The target is a STAS domain-containing protein from Plantactinospora. Its binding site is a mostly helical surface, bordered by loops and the N-terminal tail.

Target sequence: MVMTAGPLRVDVVERDRPSVTLRLAGDLAFDTSAQLLRAAERLLAEGYCRLRIDLAALRLCDSSGLSALIEVHHAARDAGGWMRPVGPSRPLLGLFARTGLDRVFLLDGTPVGDRATG

Starting minibinder, 64 residues: MSIAFRILRKNSRKKEKKAHKKYQKALKEAGGDPESAKEIFEEYMKANLEIIKKFVKLLFEHKL

The two are predicted to dock like this:
Amino acid sequence: MVMTAGPLRVDVVERDRPSVTLRLAGDLAFDTSAQLLRAAERLLAEGYCRLRIDLAALRLCDSSGLSALIEVHHAARDAGGWMRPVGPSRPLLGLFARTGLDRVFLLDGTPVGDRATG
Amino acid sequence: MSIAFRILRKNSRKKEKKAHKKYQKALKEAGGDPESAKEIFEEYMKANLEIIKKFVKLLFEHKL
Repeated sequence: MVMTAGPLRVDVVERDRPSVTLRLAGDLAFDTSAQLLRAAERLLAEGYCRLRIDLAALRLCDSSGLSALIEVHHAARDAGGWMRPVGPSRPLLGLFARTGLDRVFLLDGTPVGDRATG
Repeated sequence: MSIAFRILRKNSRKKEKKAHKKYQKALKEAGGDPESAKEIFEEYMKANLEIIKKFVKLLFEHKL
């Protein structure tokens, strides 16, 4: 048995159609990102197009994990909704900021840099 | 999702797999040593950041 990635848990913790909250724990990475994609695909097929992805218990997120979040974001938008990460750790929030992903996911509905005085 | 994003993801997948495998192996060999693990994680994320920045650039260019 070769362990190439830590486990990922994906739990549905709240359903209020068209909204749903998924809680992620562990590693969202190359070997585990498909679990998120499958869960999101099922929820979208059930009519949940507003996906909150709770990242508070997420330990690791690599480029495959971020790509999976982008794919979920795209799929939710295609269904007329959105995807938003919720509660990322401080290191993960820094990763989002360094890559610009915090602007893609509409983390709080306030555009980045809209507080410029003019 | 733009066609360009799907192509970029396909082309980067081999690099991602290789980097992830090296990271997991190095963590295993480090045996919980936090200084080694920090260095290994930083190198891993550096490679990932380049890939992710390209994804995000494409998303903004294609309004994803």

The binder began with two helices against this site. Helix 1 ran past target Phe30, Ser64 and Glu71, while helix 2 covered target Leu66, Leu95, Leu101 and Val104. Both reached target Ser63 and Ile70. All structures and outcomes here were computed rather than measured, with each swap judged by how a predicted interface responded. The baseline means the best design so far, and residues belong to the binder unless marked as the target's.

## Step 1: Val56 to Leu

Swapping Val56 to Leu was predicted to impair binding. On helix 2, the valine had nestled against target Thr99, Gly100 and Leu101. The variant could not be placed reliably, so it is only an inference that the longer leucine lacked room.

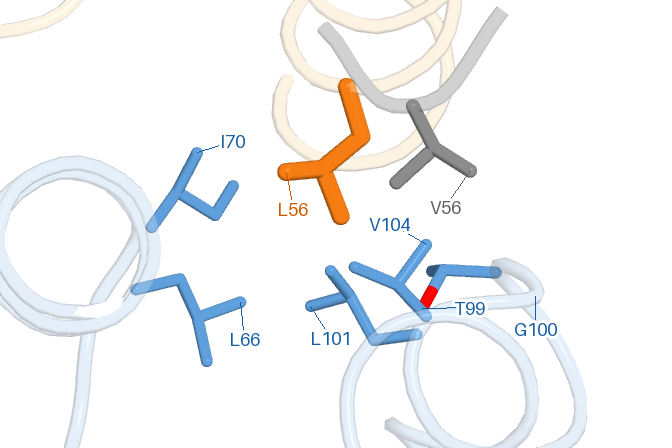
Val56 to Leu near target Thr99, Gly100 and Leu101, with the old side chain gray, the new one orange and target residues blue. Only one of the repeated predictions is pictured each time, with dashes for its possible hydrogen bonds; only those that persist from model to model count as bonds in the text.

## Step 2: His20 to Asp

With His20 changed to Asp, the modelled interface deteriorated. The histidine, on helix 1, had rested against target Phe30. No dependable arrangement emerged, but a small carboxylate is plausibly a poor partner for an aromatic ring.

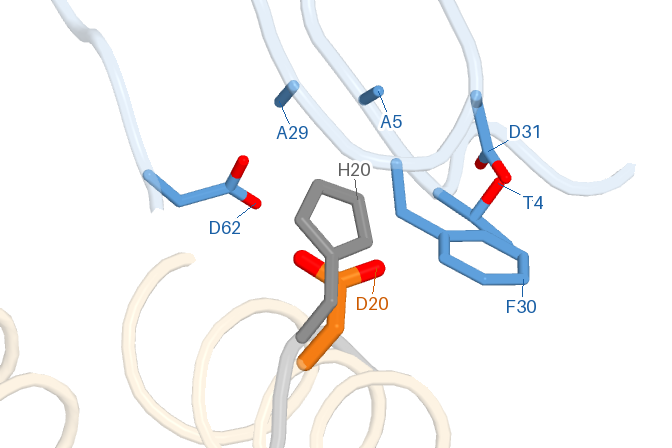
His20 to Asp, overlaid on the earlier pose near target Phe30 and Asp31.

## Step 3: Phe5 to His, His20 to Phe

Changing Phe5 to His and His20 to Phe was predicted to impair binding. The original rings had touched target Ile70 and Phe30, respectively. Histidine may have covered the isoleucine less well, but the variant's placement was uncertain and neither swap was isolated.

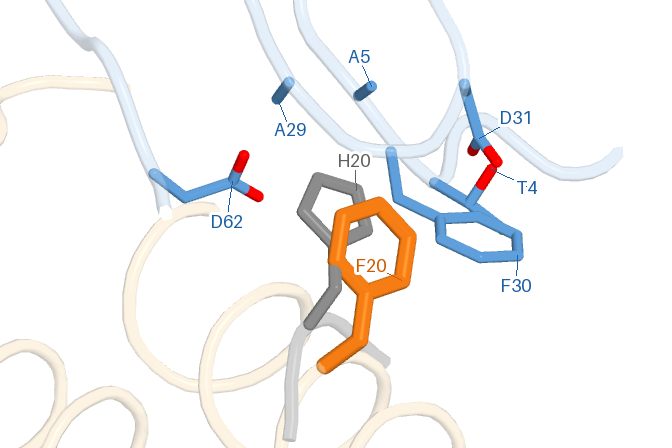
His20 to Phe, overlaid on the earlier pose beside target Phe30.

## Step 4: Gln24 to Ser, Ile52 to His

The modelled interface deteriorated when Gln24 became Ser and Ile52 became His. Gln24 had met target Thr4, and Ile52 had sat among target Ser63, Leu66 and Thr99. A polar ring may fit badly in that central spot, though no trustworthy pose supported this.

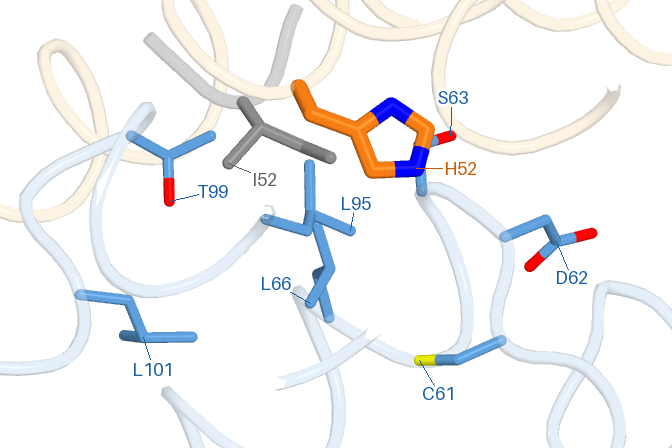
Ile52 to His among target Ser63, Leu66 and Thr99.

## Step 5: Met45 to Gly, Val56 to Lys

Together, Met45 to Gly and Val56 to Lys were predicted to impair binding. One removed the side chain touching target Leu95, and the other put a long, charged chain where valine had met target Leu101. Either could have cost hydrophobic contact, but the new geometry was unresolved.

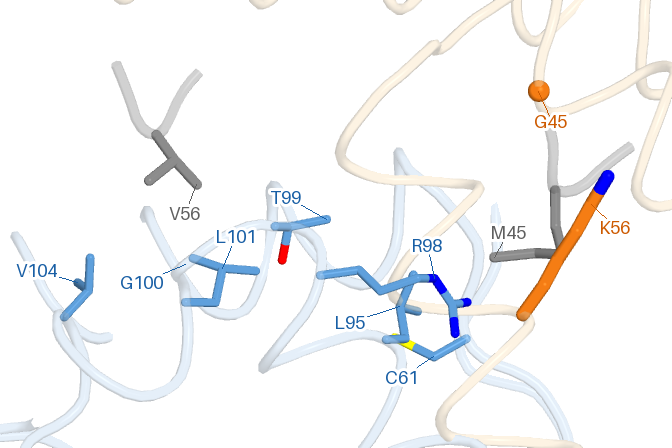
Val56 to Lys and Met45 to Gly, overlaid on the earlier pose near target Leu95 and Leu101.

## Step 6: Gln24 to Asp

Gln24 to Asp made the modelled interface deteriorate. Aspartate is shorter and charged, so it may have lost glutamine's contact with target Thr4, although the variant had no reliable placement. The starting design remained the baseline.

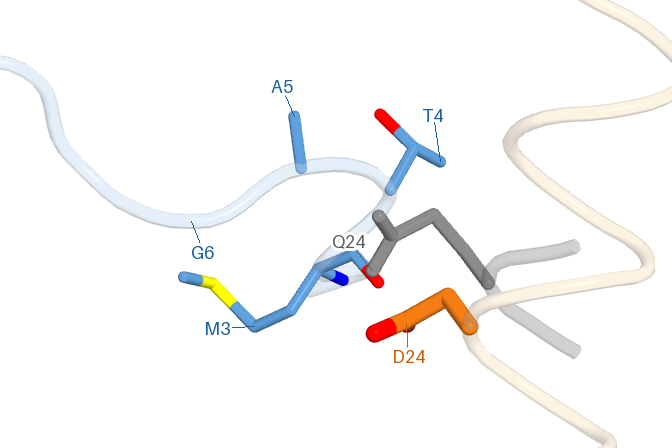
Gln24 to Asp, overlaid on the earlier pose near target Met3 and Thr4.

## Step 7: Met1 to Ser, Glu16 to Leu

Met1 to Ser with Glu16 to Leu was predicted to improve binding greatly, and both entered the baseline. Ser1 gave up methionine's contact with target His74. Leu16 stayed against target Ser63 without glutamate's hydrogen bond to target Ser64, and Asn48 now bonded to target Ser63 only through its own backbone. Removing a partly buried charge may have helped, but the swaps were not separated.

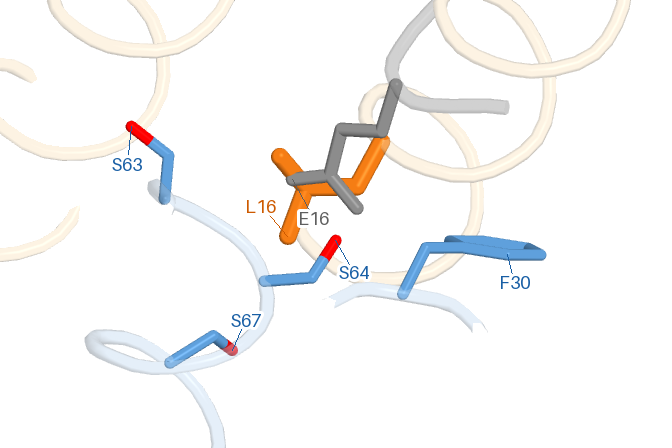
Glu16 to Leu beside target Ser63 and Ser64.

## Step 8: Phe5 to Tyr, Ser12 to Thr

After Phe5 to Tyr and Ser12 to Thr, the modelled interface improved, so both were kept. In the baseline, Phe5 had touched target Ile70, Glu71 and His74, whereas tyrosine retained only the histidine. Residue 12 still just grazed target Ser67, and Ala37 replaced Phe41 against target Met3. These contacts did not clearly explain the gain.

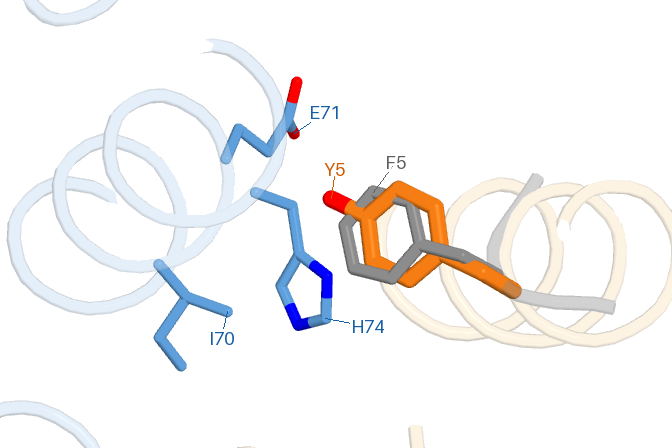
Phe5 to Tyr near target Ile70, Glu71 and His74.

## Step 9: Asn48 to Ala, Ile52 to Thr

Pairing Asn48 to Ala with Ile52 to Thr was predicted to impair binding. Residues 48 and 49 lost their backbone hydrogen bonds to target Ser63. Thr52 bonded to that serine's backbone but no longer reached target Leu66 or Ser67, suggesting that the new polar bond did not repay the lost contacts.

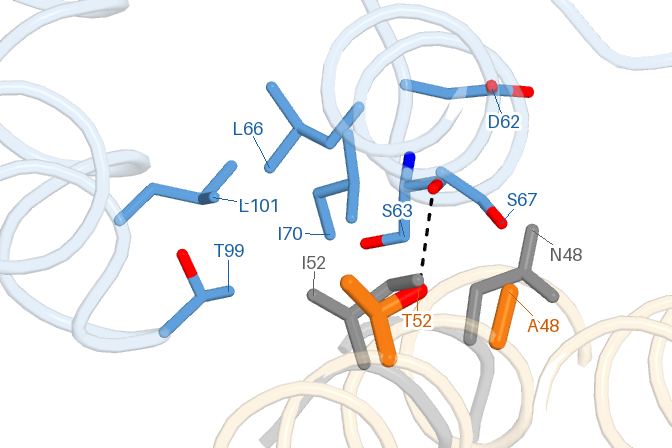
Ile52 to Thr and Asn48 to Ala near target Ser63, Leu66 and Thr99.

## Step 10: Phe55 to Ile, Leu64 to Glu

The modelled interface deteriorated with Phe55 to Ile and Leu64 to Glu. Ile55 still met target Ile70, while the C-terminal glutamate lost leucine's faint contact with target His74 and Arg77. Reduced hydrophobic surface at either position was a possible cause.

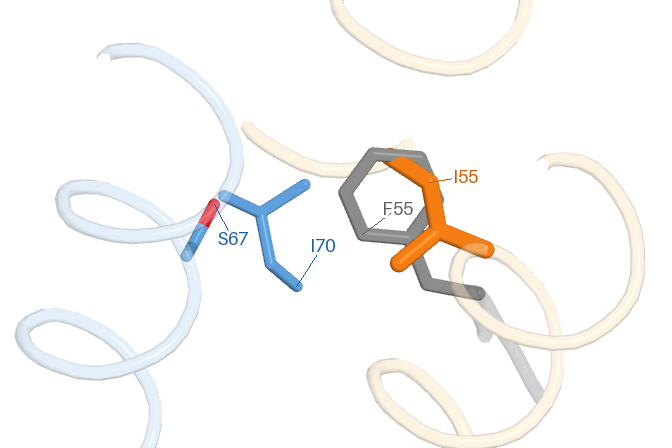
Phe55 to Ile beside target Ser67 and Ile70.

## Step 11: Asn48 to Gly

Asn48 to Gly improved the modelled interface by a wide margin and joined the baseline. Glycine only brushed target Ser63, where asparagine had made a backbone hydrogen bond. However, Tyr44 gained contact with target Asp62, and Val56 with target Val104. Glycine usually destabilizes helices, but here removing the side chain may have let helix 2 settle better along the site.

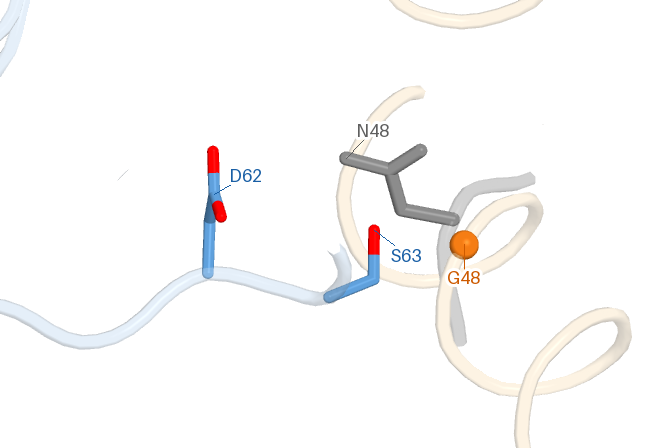
Asn48 to Gly opposite target Asp62 and Ser63.

## Step 12: Lys17 to Tyr

Lys17 to Tyr left predicted binding about the same and was not kept. Both residues leaned on target Phe30, so lysine's aliphatic stem apparently served as well as a ring.

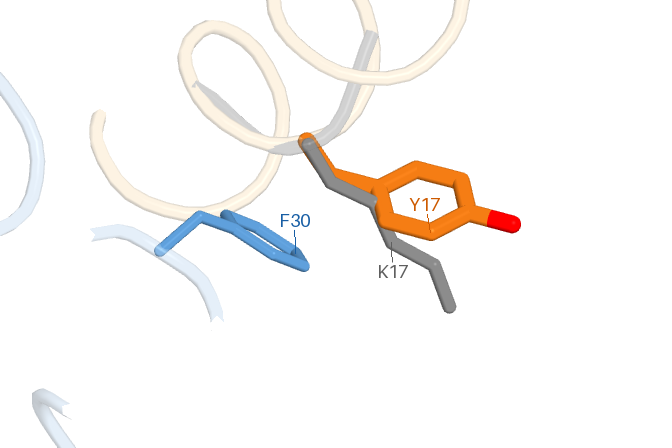
Lys17 to Tyr beside target Phe30.

## Step 13: Phe55 to Met, Phe60 to Ser

Phe55 to Met with Phe60 to Ser made little difference to the modelled interface, and the baseline stood. Met55 held on to target Ile70, but Ser60 let go of target Arg103 and Val104, and Val56 also lost the latter. New contacts, Phe41 with target Met1 and Leu59 with target His74, may have compensated.

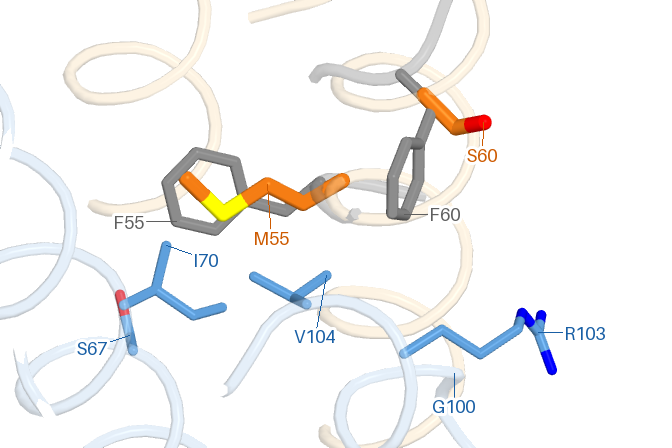
Phe60 to Ser and Phe55 to Met near target Ile70, Arg103 and Val104.

## Step 14: Tyr5 to Phe, Arg9 to Lys

Predicted binding held steady after Tyr5 to Phe and Arg9 to Lys, and neither was adopted. These conservative swaps preserved contact with target His74 and Glu71, respectively. The tyrosine hydroxyl therefore seemed dispensable in this setting.

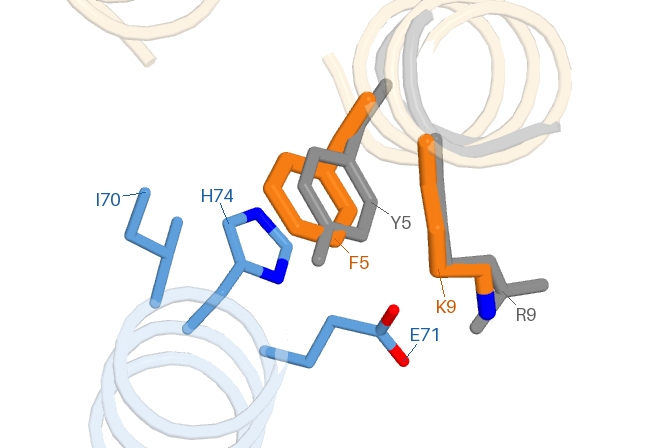
Tyr5 to Phe and Arg9 to Lys near target Glu71 and His74.

## Step 15: Leu27 to Gln, Lys53 to Met

Leu27 to Gln and Lys53 to Met left the modelled interface roughly level, so the baseline stayed. The new side chains still met target Met3 and Thr99, respectively, suggesting tolerance of either polarity. Leu64's backbone hydrogen bond to target Arg77 disappeared without evident cost.

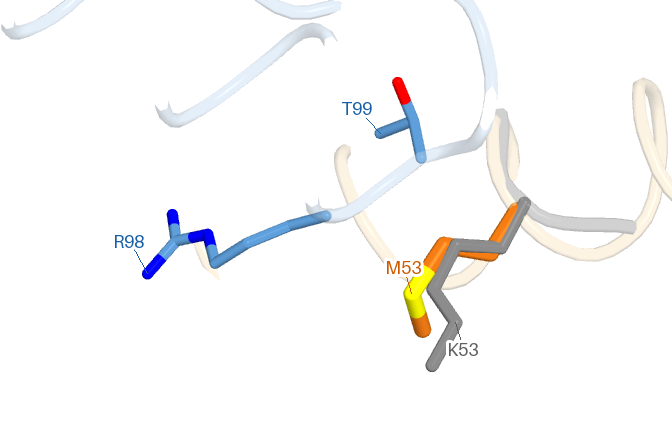
Lys53 to Met beside target Arg98 and Thr99.

## Step 16: Tyr23 to Glu, Ala37 to Asp

Changing Tyr23 to Glu and Ala37 to Asp scarcely altered predicted binding, and neither was retained. Tyr23 had hydrogen-bonded to the backbone of target Met3, and Ala37 had rested against that residue. Both acids merely skimmed it, hinting that this grip on the tail mattered little, though Ser1 also gained a backbone bond to target Asp78.

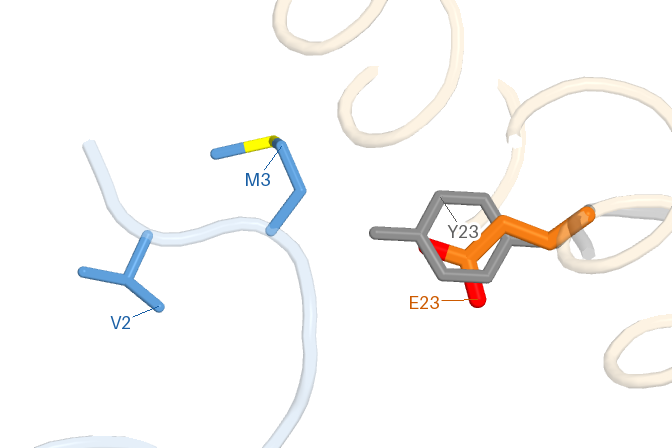
Tyr23 to Glu near target Val2 and Met3.

## Step 17: Leu16 to Asn, His20 to Ile

With Leu16 to Asn and His20 to Ile, the modelled interface deteriorated sharply. Asn16 hydrogen-bonded to target Ser63 and Ser64, and Ile20 stayed on target Phe30. Elsewhere, Tyr5 and Leu8 replaced Phe55 against target Ile70, Arg13 lost its salt bridge to target Glu71, and Tyr23 lost its bond to target Met3. The binder appeared to have shifted into a less favorable seat despite the new hydrogen bonds.

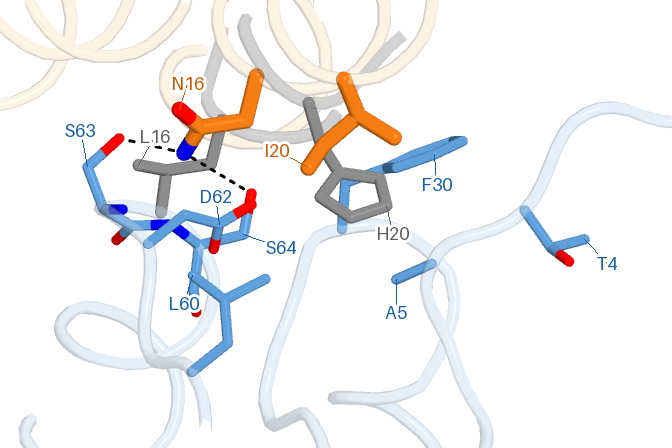
Leu16 to Asn and His20 to Ile near target Phe30, Ser63 and Ser64, with the old binder overlaid on the new pose.

## Step 18: Arg13 to His, Gly32 to Ile

Arg13 to His plus Gly32 to Ile was predicted to impair binding severely. Histidine, shorter and mostly neutral, would struggle to replace the salt bridge to target Glu71. Gly32 had hardly reached target Met3, but isoleucine could have strained the binder's loop. Without a credible pose, both explanations remained tentative.

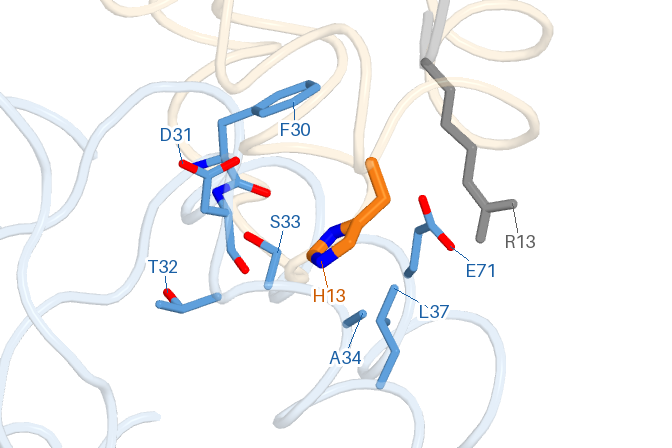
Arg13 to His, overlaid on the earlier pose near target Leu37 and Glu71.

## Step 19: Thr12 to Gln, Leu16 to Trp

Thr12 to Gln and Leu16 to Trp made the modelled interface deteriorate greatly. Residue 12 remained marginal at target Ser67, while Trp16 extended leucine's contact with target Ser63 onto target Ser64. Crowding by the bulky indole was a plausible cause, though it was not tested alone.

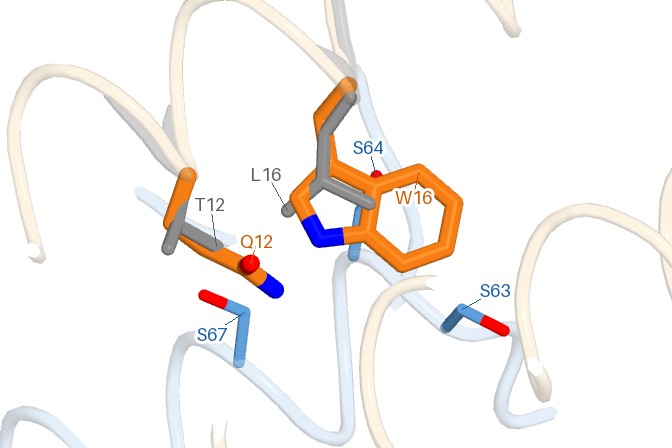
Leu16 to Trp and Thr12 to Gln near target Ser63, Ser64 and Ser67.

## The resulting design and what the predictions favor

The best design was the baseline from step 11, carrying Met1 to Ser, Phe5 to Tyr, Ser12 to Thr, Glu16 to Leu and Asn48 to Gly. Its interface was confidently modelled, and its predicted binding was far better than the start's.

Final sequence: SSIAYRILRKNTRKKLKKAHKKYQKALKEAGGDPESAKEIFEEYMKAGLEIIKKFVKLLFEHKL

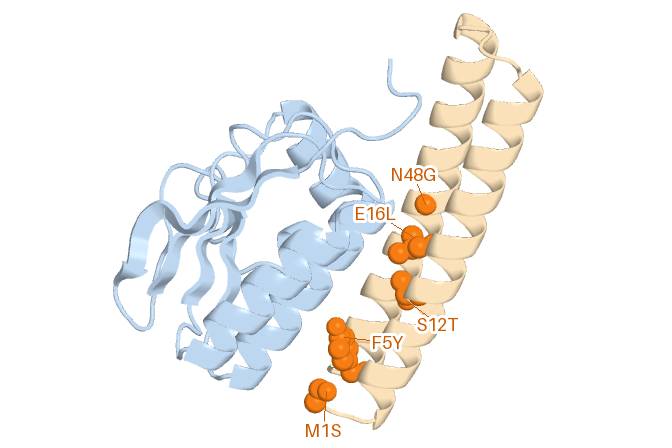
The whole final complex, with the target pale blue, the binder pale orange and side chains changed from the start as orange spheres.

The predictions favor a close, uncrowded fit around target Asp62 and Ser63. The clearest evidence is for glycine at binder position 48, the only gain from a lone swap. Paired swaps suggest medium-sized hydrophobic residues nearby: leucine at 16, and isoleucine at 52 reaching target Leu66 and Thr99. Further out, the predictions favor a compact valine at 56, histidine at 20 against target Phe30, glutamine over aspartate at 24, and probably arginine at 13 for target Glu71. Phenylalanine or methionine at 55 can cover target Ile70. Tyr44 hydrogen-bonds to target Asp62 but was never varied.

Positions 17, 23, 27, 37, 53 and 60 look more forgiving. The predictions argue against larger residues at 56 and aspartate at 20 and, less directly, against polar residues at 52 and polar or very bulky ones at 16. They also give no reason to chase hydrogen bonds to target Ser63 and Ser64, since both large gains came with the loss of such bonds.